# Tuning a minibinder against a bacterial IPT/TIG domain-containing protein

The target is a bacterial IPT/TIG domain-containing protein.

Target sequence: MQRYFGLILALLILGGCGSTADPLSSPPSVAIQSSPVIKRVSPTSGSTGETITIFGFGFSSEAAVNVITVGGTATTAQTYALVDPPTNGEVESLTFNVPSGASTGASGIFVTVFELTSNADIQFTVNP

Starting binder sequence: SDELDEFIVEEAEYYEDEIVENMTLKDYAFFKPLKEYFIKNKPEEAAVFQRISTKYGEKIEKQQ

Predicted complex (target, then binder):
């Protein structure tokens, strides 16, 4: 197992070489939040109140920060977890309950984190 | 401290691709609070951590 990690890598390298910033090490702008990515939803359909899981990456580890829009209605995630082992871009998962205002039928599901909105090509069907 | 935070940013910028290449899920779990700290408290220096997060997700996409 490779033991590289941001803080751990920095500590190991500090002991072994001079820490010299190259000209590109400084961020040139204000913080940029990467857009979330949804890879899969499971199950692919559900009625109001059912618990649904989305898989992907770029989510927040604070569940309630993740706003999921399904059937035209927004709701917040109930739980956040890592996917172990990760596969096919499925690194993180969020759960949510299908909100009562969601329109029945198939539509693109998407997640918004800090004003950045995910892809919407993953379909979810709200059942009557 | 600010000095430690600056060092962390500099190391992440310099080793960005090596970090992503060697990152495991356990490393990612430790990395997430660090990224979120910079987004909240030092957003002008957070871009590298966002790039690392995205590149890790993309690496997992390619591994299948």
């Amino acid at each position: 197992m490779q033991r590289y990690f941001g803080l751990i890598l920095a500590l190991l390298i500090l002991g072994g070489c001079g820490s010299t910033a190259d000209p590109l090490s400084s961020p040139p702008s204000v913080a940029i939040q990467s857009s979330p990515v949804i890879k899969r939803v499971s199950p692919t359909s559900g009625s109001t109140g059912e618990t649904i899981t989305i898989f992907g990456f770029g989510f927040s580890s604070e569940a309630a920060v993740n706003v999921i829009t399904v059937g035209g209605t927004a709701t917040t995630a109930q739980t956040y977890a890592l996917v172990d082992p990760p596969t096919n871009g499925e690194v993180e998962s969020l759960t949510f309950n299908v909100p009562s205002g969601a329109s029945t039928g198939a539509s693109g599901i998407f997640v918004t984190v800090f004003e950045l909105t995910s892809n919407a090509d993953i379909q979810f069907t709200v059942n009557p | 401290s600010d000095e430690l935070d600056e060092f962390i940013v500099e190391e992440a910028e310099y080793y960005e691709d090596e970090i992503v290449e060697n990152m495991t899920l356990k490393d990612y779990a430790f990395f997430k609070p660090l990224k979120e700290y910079f987004i909240k408290n030092k957003p002008e220096e957070a871009a590298v951590f966002q790039r690392i997060s995205t590149k890790y997700g993309e690496k997992i996409e390619k591994q299948q």

All structures and outcomes here come from computational prediction, not from an assay.

## Trial 1

Is binding to the target worse or better with F7L in the binder?

Prediction: Neither; about the same.

In the binder's first helix, F7 only grazes target A10, and leucine finds no lasting contact. The pose shifts, but the aromatic ring appears dispensable. The starting design remains the reference, the best design so far, on which each trial builds.

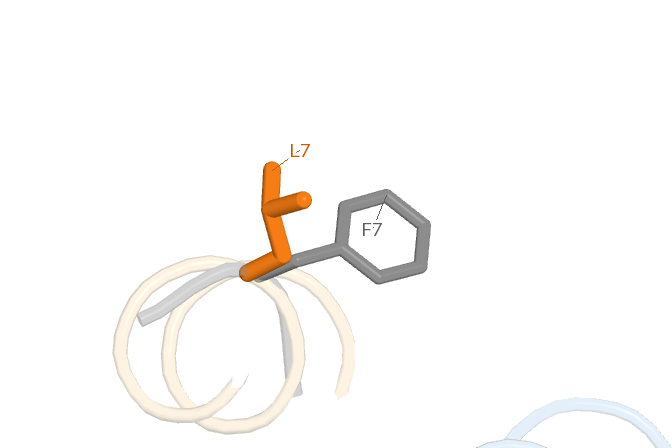
F7L with the old binder laid onto the new pose, old side chain gray and new orange; target residues, blue in close-ups, are too distant to appear. These views use one predicted model apiece and draw its polar contacts as dashes; the text goes by what most predictions agree on, which may be fewer bonds.

## Trial 2

Does I8L+D27L+E44F make the binder–target association less stable?

Prediction: Yes, much less stable.

In the reference, binder D27 in helix 2 rests against target F5, the loop residue E44 brushes target V30, and I8 in helix 1 has no regular partner. The variant cannot be placed reliably, so its contacts are unknown. Trading two charges for greasy side chains may be harmful, but no single change can be blamed.

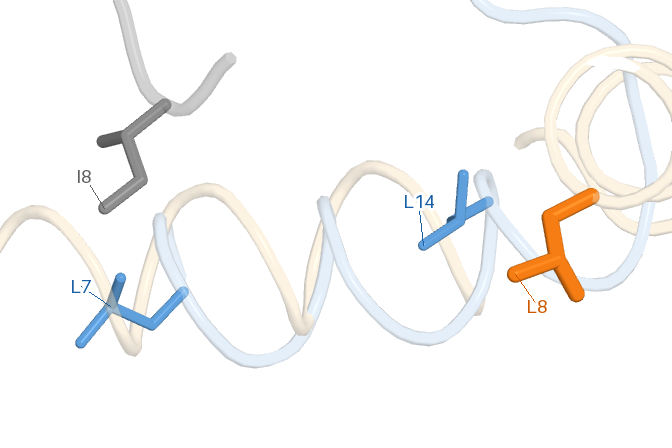
I8L near target L7 and L14, with the variant laid onto the reference pose.

## Trial 3

How would you characterise the binding outcome of E13G+K32E+Y56L?

Prediction: Severely impaired binding.

Binder K32 in helix 2 forms a salt bridge with target E92 and a hydrogen bond to the target's F59 backbone. Glutamate would put like charges together there. Meanwhile, helix 3 loses the Y56 ring that lies against target V91, and glycine may loosen helix 1. These are only inferences, since the variant has no dependable pose.

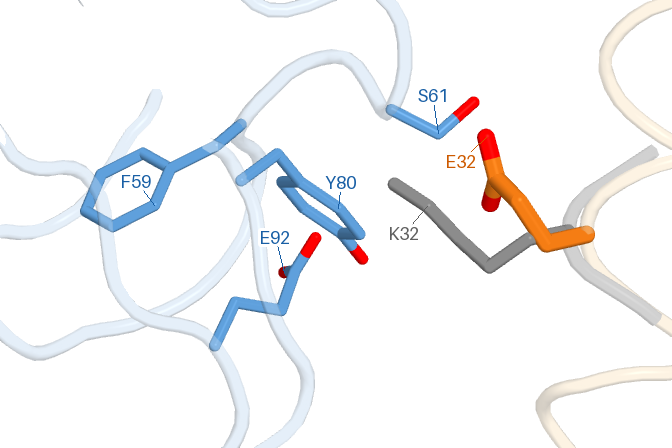
K32E laid onto the reference pose, beside target F59, S61, Y80 and E92.

## Trial 4

N22Q+E44I+Y56H: keep or toss, binding-wise?

Prediction: Toss; binding worsens greatly.

Before the changes, binder N22 in helix 1 meets target Y4, binder E44 skims target V30, and binder Y56 covers target V91. Afterward, the binder's placement is uncertain. The smaller, more polar histidine may suit valine poorly, though its effect is not isolated.

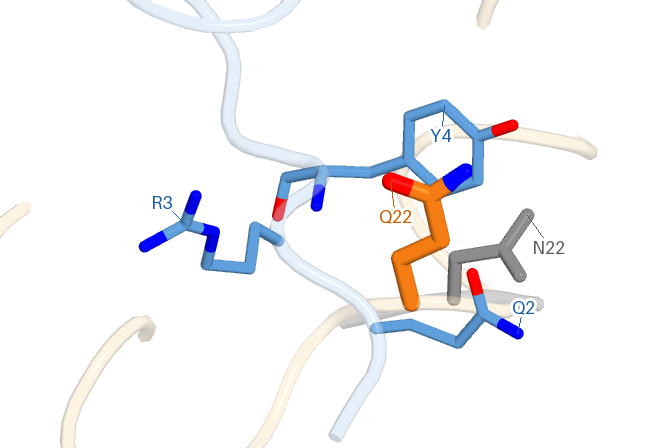
N22Q laid onto the reference pose, beside target Q2, R3 and Y4.

## Trial 5

Is binding worse or better with L25S+L34I+E36Y?

Prediction: Worse.

All three changes lie in helix 2. Binder L25 nestles against target L82, D84 and P86, binder E36 hydrogen-bonds to target S61, and binder L34 has no consistent contact. No reliable pose emerges for the variant. Serine may be too small and polar to replace leucine, and tyrosine may be too bulky at position 36.

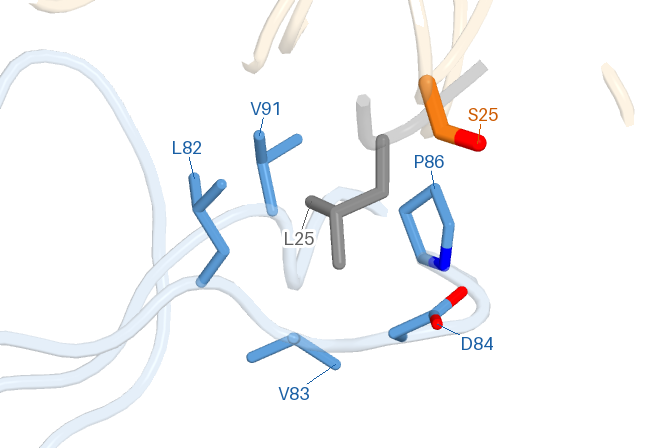
L25S with target L82, V83, D84, P86 and V91.

## Trial 6

Does E13D make the association less stable?

Prediction: No, stability is about the same.

Neither acid at this helix 1 position holds a contact with the target. Shortening an unengaged side chain while keeping its charge plausibly costs little, and the reference stands.

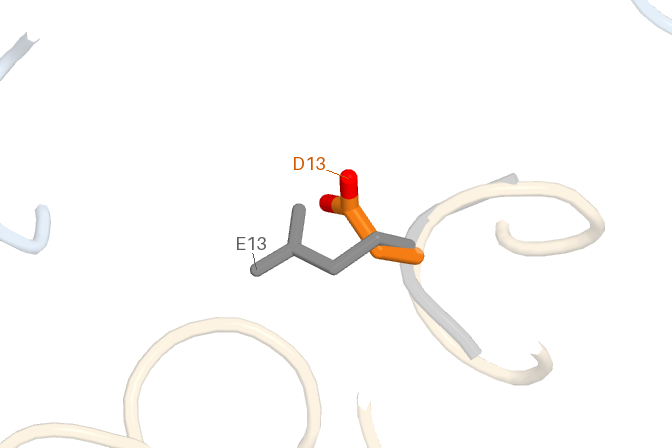
E13D with the old binder laid onto the new pose and no target residue close enough to draw.

## Trial 7

What is the binding outcome of E44D?

Prediction: Essentially unchanged binding.

Like glutamate, aspartate in this binder loop only brushes target V30. As the pose shifts, binder E36 gains contact with target S60, while binder I60 loses a backbone hydrogen bond to target N88. These may offset each other. The change is not carried forward.

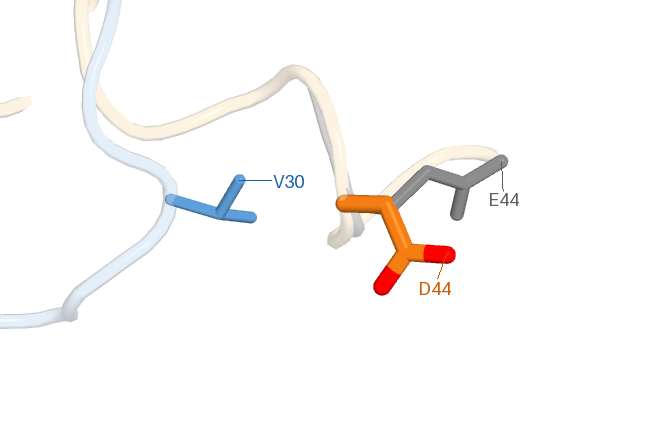
E44D near target V30, with the old binder laid onto the new pose.

## Trial 8

K32A+K35R+I39A: keep or toss?

Prediction: Keep; binding improves.

In binder helix 2, A32 gives up lysine's bonds to target E92 and the F59 backbone. Roughly a turn along, R35 takes over the bond to that backbone, whereas K35 has no steady partner. Binder A39 settles against target F114, replacing isoleucine's glancing contact with target Q33. Binder Y28 also gains a hydrogen bond to the target's G58 backbone, though it leaves target L82.

Two smaller side chains may let the helix reseat while arginine supplies the reach, but the credit belongs to the set. All three changes enter the reference.

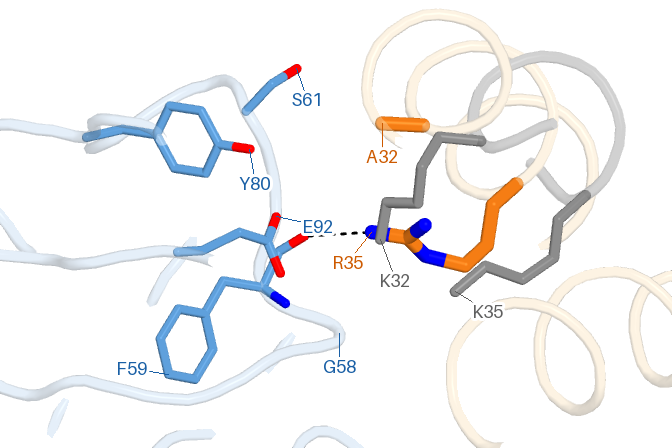
K32A and K35R with target G58, F59, S61, Y80 and E92.

## Trial 9

Does binding get worse or better with L25A+F30Y+S53A?

Prediction: Worse.

Binder A25 still reaches target P86 but loses L82 and D84. Binder position 30 trades packing against target Y4 for a faint touch on I13, while position 53 in helix 3 stays marginal. Lost leucine packing is a plausible cause that also fits trial 5, although neither trial changes L25 alone.

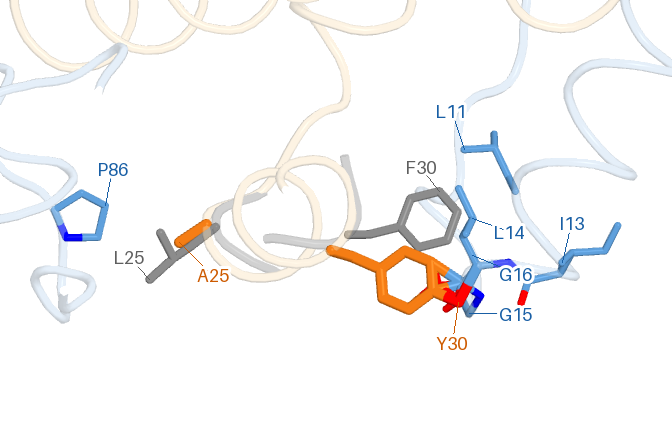
L25A and F30Y with target L11, I13, L14, G15, G16 and P86, the old binder laid onto the new pose.

## Trial 10

Does E36D make the binder–target association less stable?

Prediction: No, it becomes much more stable.

In helix 2, binder E36 hydrogen-bonds to target S60 and S61, but its negative charge sits close to target E62. Aspartate, one carbon shorter, still lies against S60 and bonds to the side chain and backbone of S61, without that close approach. Relief of repulsion probably helps.

The shifted pose may contribute too: binder Y28 returns to target L82, and binder Q50 replaces it in bonding to the target's G58 backbone. E36D joins the reference.

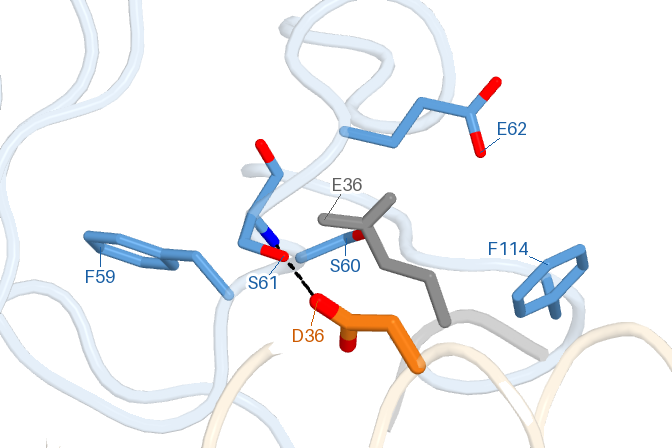
E36D with target F59, S60, S61, E62 and F114.

## Trial 11

How would you describe the binding outcome of E16A+P33Y+Q50H?

Prediction: Impaired binding.

In helix 3, binder Q50 touches target S34 and L116 and bonds to the G58 backbone. Histidine retains only L116, perhaps because its rigid ring cannot follow glutamine's path. Binder A16 gains contact with target L24, while Y33 loses proline's faint touch on target S61. Position 50 is the likeliest cause, but is not isolated here.

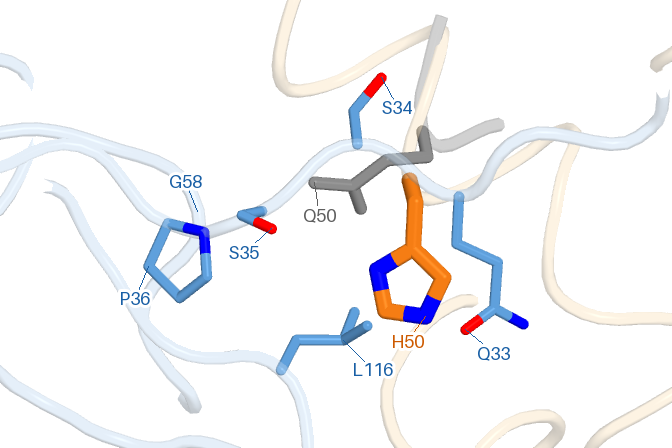
Q50H with target Q33, S34, S35, P36, G58 and L116.

## Trial 12

L4P+A39F+Y56M: keep or toss, binding-wise?

Prediction: Toss; binding worsens sharply.

Binder F39 keeps alanine's contact with target F114 and adds L116, but binder M56 lets go of target V91. Proline replaces the unengaged L4, barely reaches target R3 and may disturb helix 1. Any of the three could be responsible, so added packing at one position does not guarantee a better design.

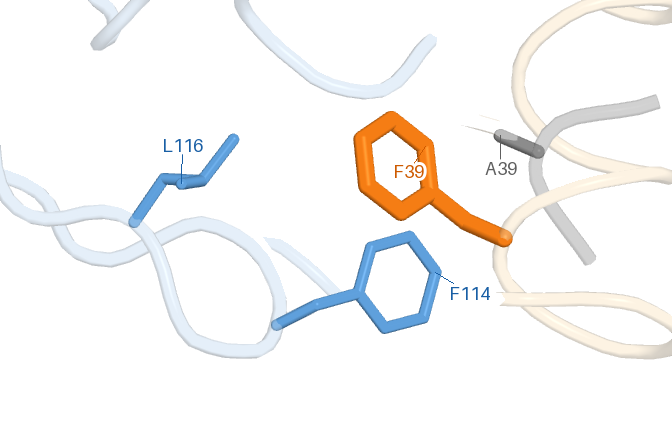
A39F with target F114 and L116.

## Trial 13

Is binding worse or better with Y15F+L25I+Y28Q?

Prediction: Far worse.

Binder F15 gains contact with target L12, and I25 adds target V83 to leucine's partners. Binder Q28 still touches target L82 and V91 but lacks tyrosine's hydrogen bond to E92. Tyrosine may suit this spot by pairing a broad hydrophobic ring with a polar tip. Binder Q50 also loses target G58 and L116, so the damage may be shared.

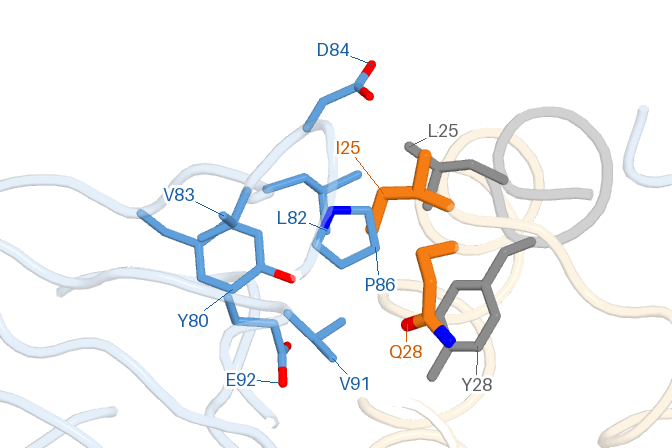
L25I and Y28Q with target Y80, L82, V83, D84, P86, V91 and E92.

## Trial 14

Does E10R+Y14E+Q50E destabilise the association?

Prediction: Yes, it becomes far less stable.

The two helix 1 positions hardly engage the target before or after, with E14 just grazing target A21. Binder E50, however, loses the hydrogen bond to the target's G58 backbone and only skims S34 and L116. Binder T54 also leaves target F57. The contacts point toward Q50E, though this trial cannot separate the three changes.

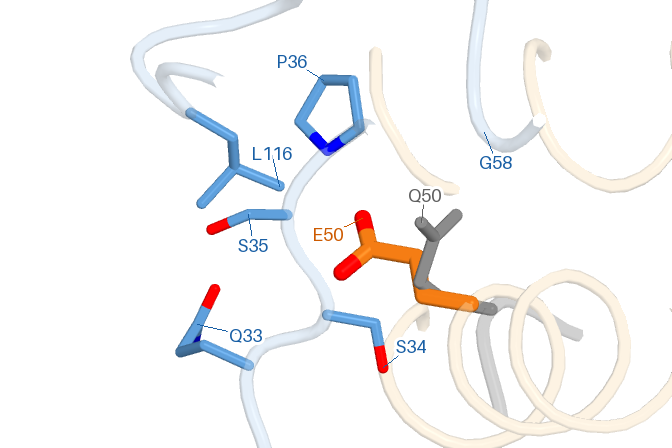
Q50E with target Q33, S34, S35, P36, G58 and L116.

## Trial 15

How would you characterise binding with S53M?

Prediction: Roughly unchanged binding.

Binder S53 in helix 3 lightly touches target F57 and G58, while the longer methionine rests on G58. Binder Y28 and R35 gain hydrogen bonds to that residue's backbone as Q50 loses its own. Y28 also leaves target L82, and R35 loses the salt bridge it makes with target E92 in the reference. Gains and losses seem to balance, and S53 stays.

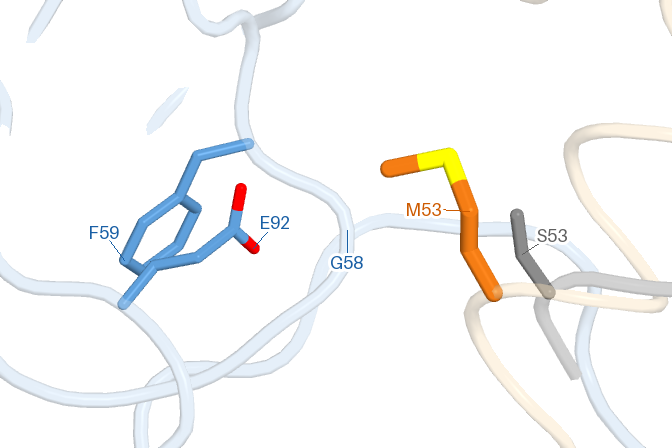
S53M with target G58, F59 and E92.

## Trial 16

Y14Q+Y28R+A32Q: keep or toss?

Prediction: Toss; binding worsens by a wide margin.

Binder R28 stays against target L82 and V91 but swaps tyrosine's bond to E92 for bonds to the target backbone at V83 and V91. Binder Q32 bonds to target E92 and the F59 backbone, where alanine only brushes S61 and Y80. Binder Q14 scarcely reaches target A21.

Elsewhere, binder L25 loses target P86, R35 loses its salt bridge, and Q50 leaves target S34. The new hydrogen bonds may come at the expense of a better overall fit.

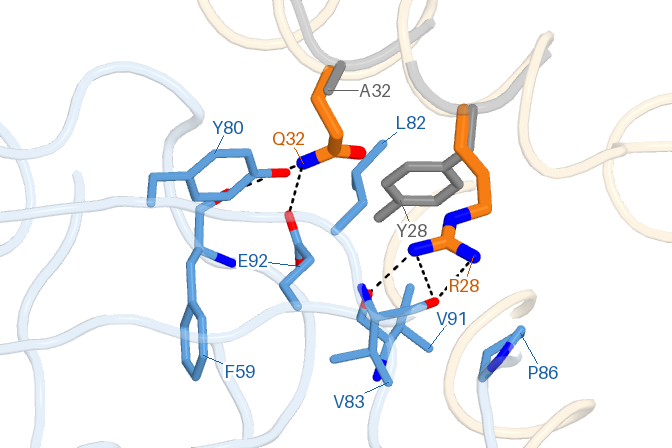
Y28R and A32Q with target F59, Y80, L82, V83, P86, V91 and E92.

## Trial 17

Is binding worse or better with F7L on the current reference?

Prediction: Neither; about the same.

Neither side chain at binder position 7 holds a target contact. Helix 1 gains packing elsewhere, with binder L4, I8 and I19 meeting target R3, G6 and I13 respectively, but this brings no clear predicted benefit. The reference keeps F7.

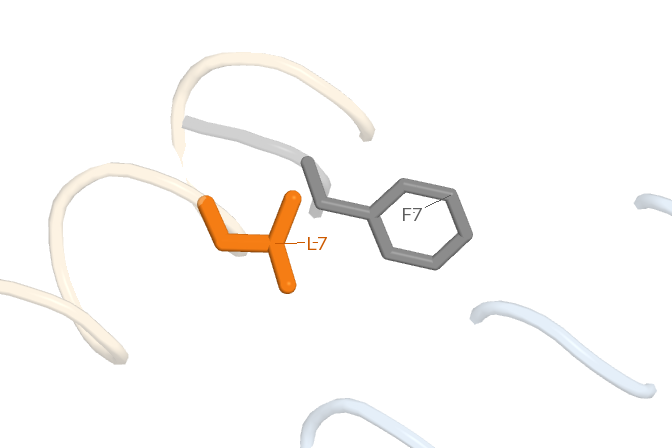
F7L, with no target residue near enough to draw.

## Trial 18

Does Y14H make the association less stable?

Prediction: No, stability is much the same.

Tyrosine and histidine both lack a lasting target contact at this helix 1 position, which probably explains the tolerance. The reference stays as it is.

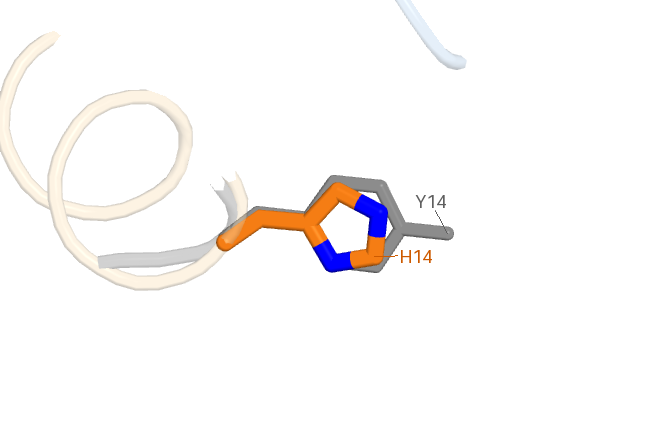
Y14H with the old binder laid onto the new pose and no target residue within drawing range.

## Trial 19

What is the binding outcome of Q50E alone?

Prediction: Severely impaired binding.

Binder E50 only grazes target I32 and S34, giving up glutamine's packing on S34 and L116 and its bond to the G58 backbone. Binder T54 again leaves target F57.

Glutamate has nearly glutamine's shape, but it is charged and lacks the amide's hydrogen-bond donor. Since trial 15 tolerates losing this bond when others replace it, the cost of placing a charge beside target L116 may matter as well. Q50E is rejected, and could by itself account for trial 14.

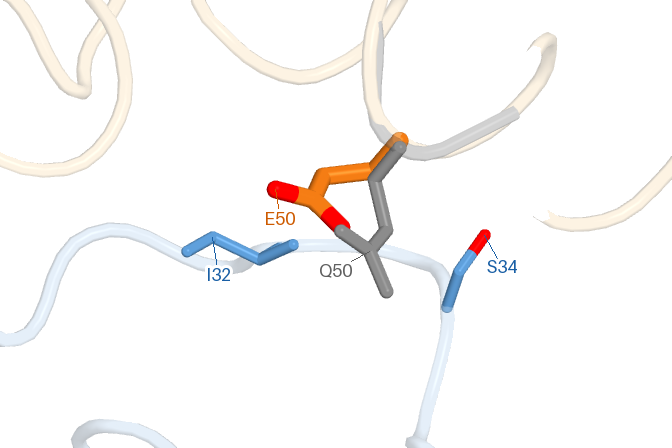
Q50E near target I32 and S34, with the old binder laid onto the new pose.

## What this target wants from a binder

The best design carries K32A+K35R+E36D+I39A, all in helix 2, and is predicted to bind far better than the start, with a confidently modelled interface.

Final binder sequence: SDELDEFIVEEAEYYEDEIVENMTLKDYAFFAPLRDYFAKNKPEEAAVFQRISTKYGEKIEKQQ

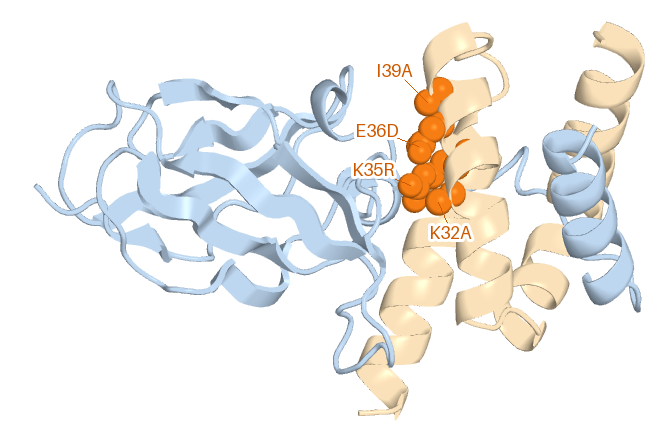
The whole final complex, target pale blue and binder pale orange, with side chains that differ from the start as orange spheres.

In helix 2, the predictions most clearly favor a short acid at position 36, where aspartate bonds to target S61 without crowding E62. They also favor R35, which engages target E92 and the F59 backbone, together with small residues at 32 and 39. Binder A39 and K40 meet target F114, and K40 pairs with target E62. A sizeable hydrophobic residue at 25 and tyrosine at 28 appear to suit the target patch around L82, P86, V91 and E92, though that evidence comes from combined changes.

In helix 3, the predictions favor neutral glutamine at 50, against target S34, G58 and L116, and more tentatively tyrosine at 56, against target V91. Three untested binder residues complete this face: T54 on target F57, hydrophobic I60 on the target loop around P86, and acidic E61 paired with target K39. Binder I8 and L34 add hydrophobic contacts with target L11 and L7, while conservative changes at binder positions 7, 13, 14 and 44 make little difference.

Above all, the predictions argue against glutamate at 50 or a return to the longer acid at 36. Less directly, they discourage shrinking L25, replacing Y28 or Y56, or putting an acid at binder position 32 beside target E92.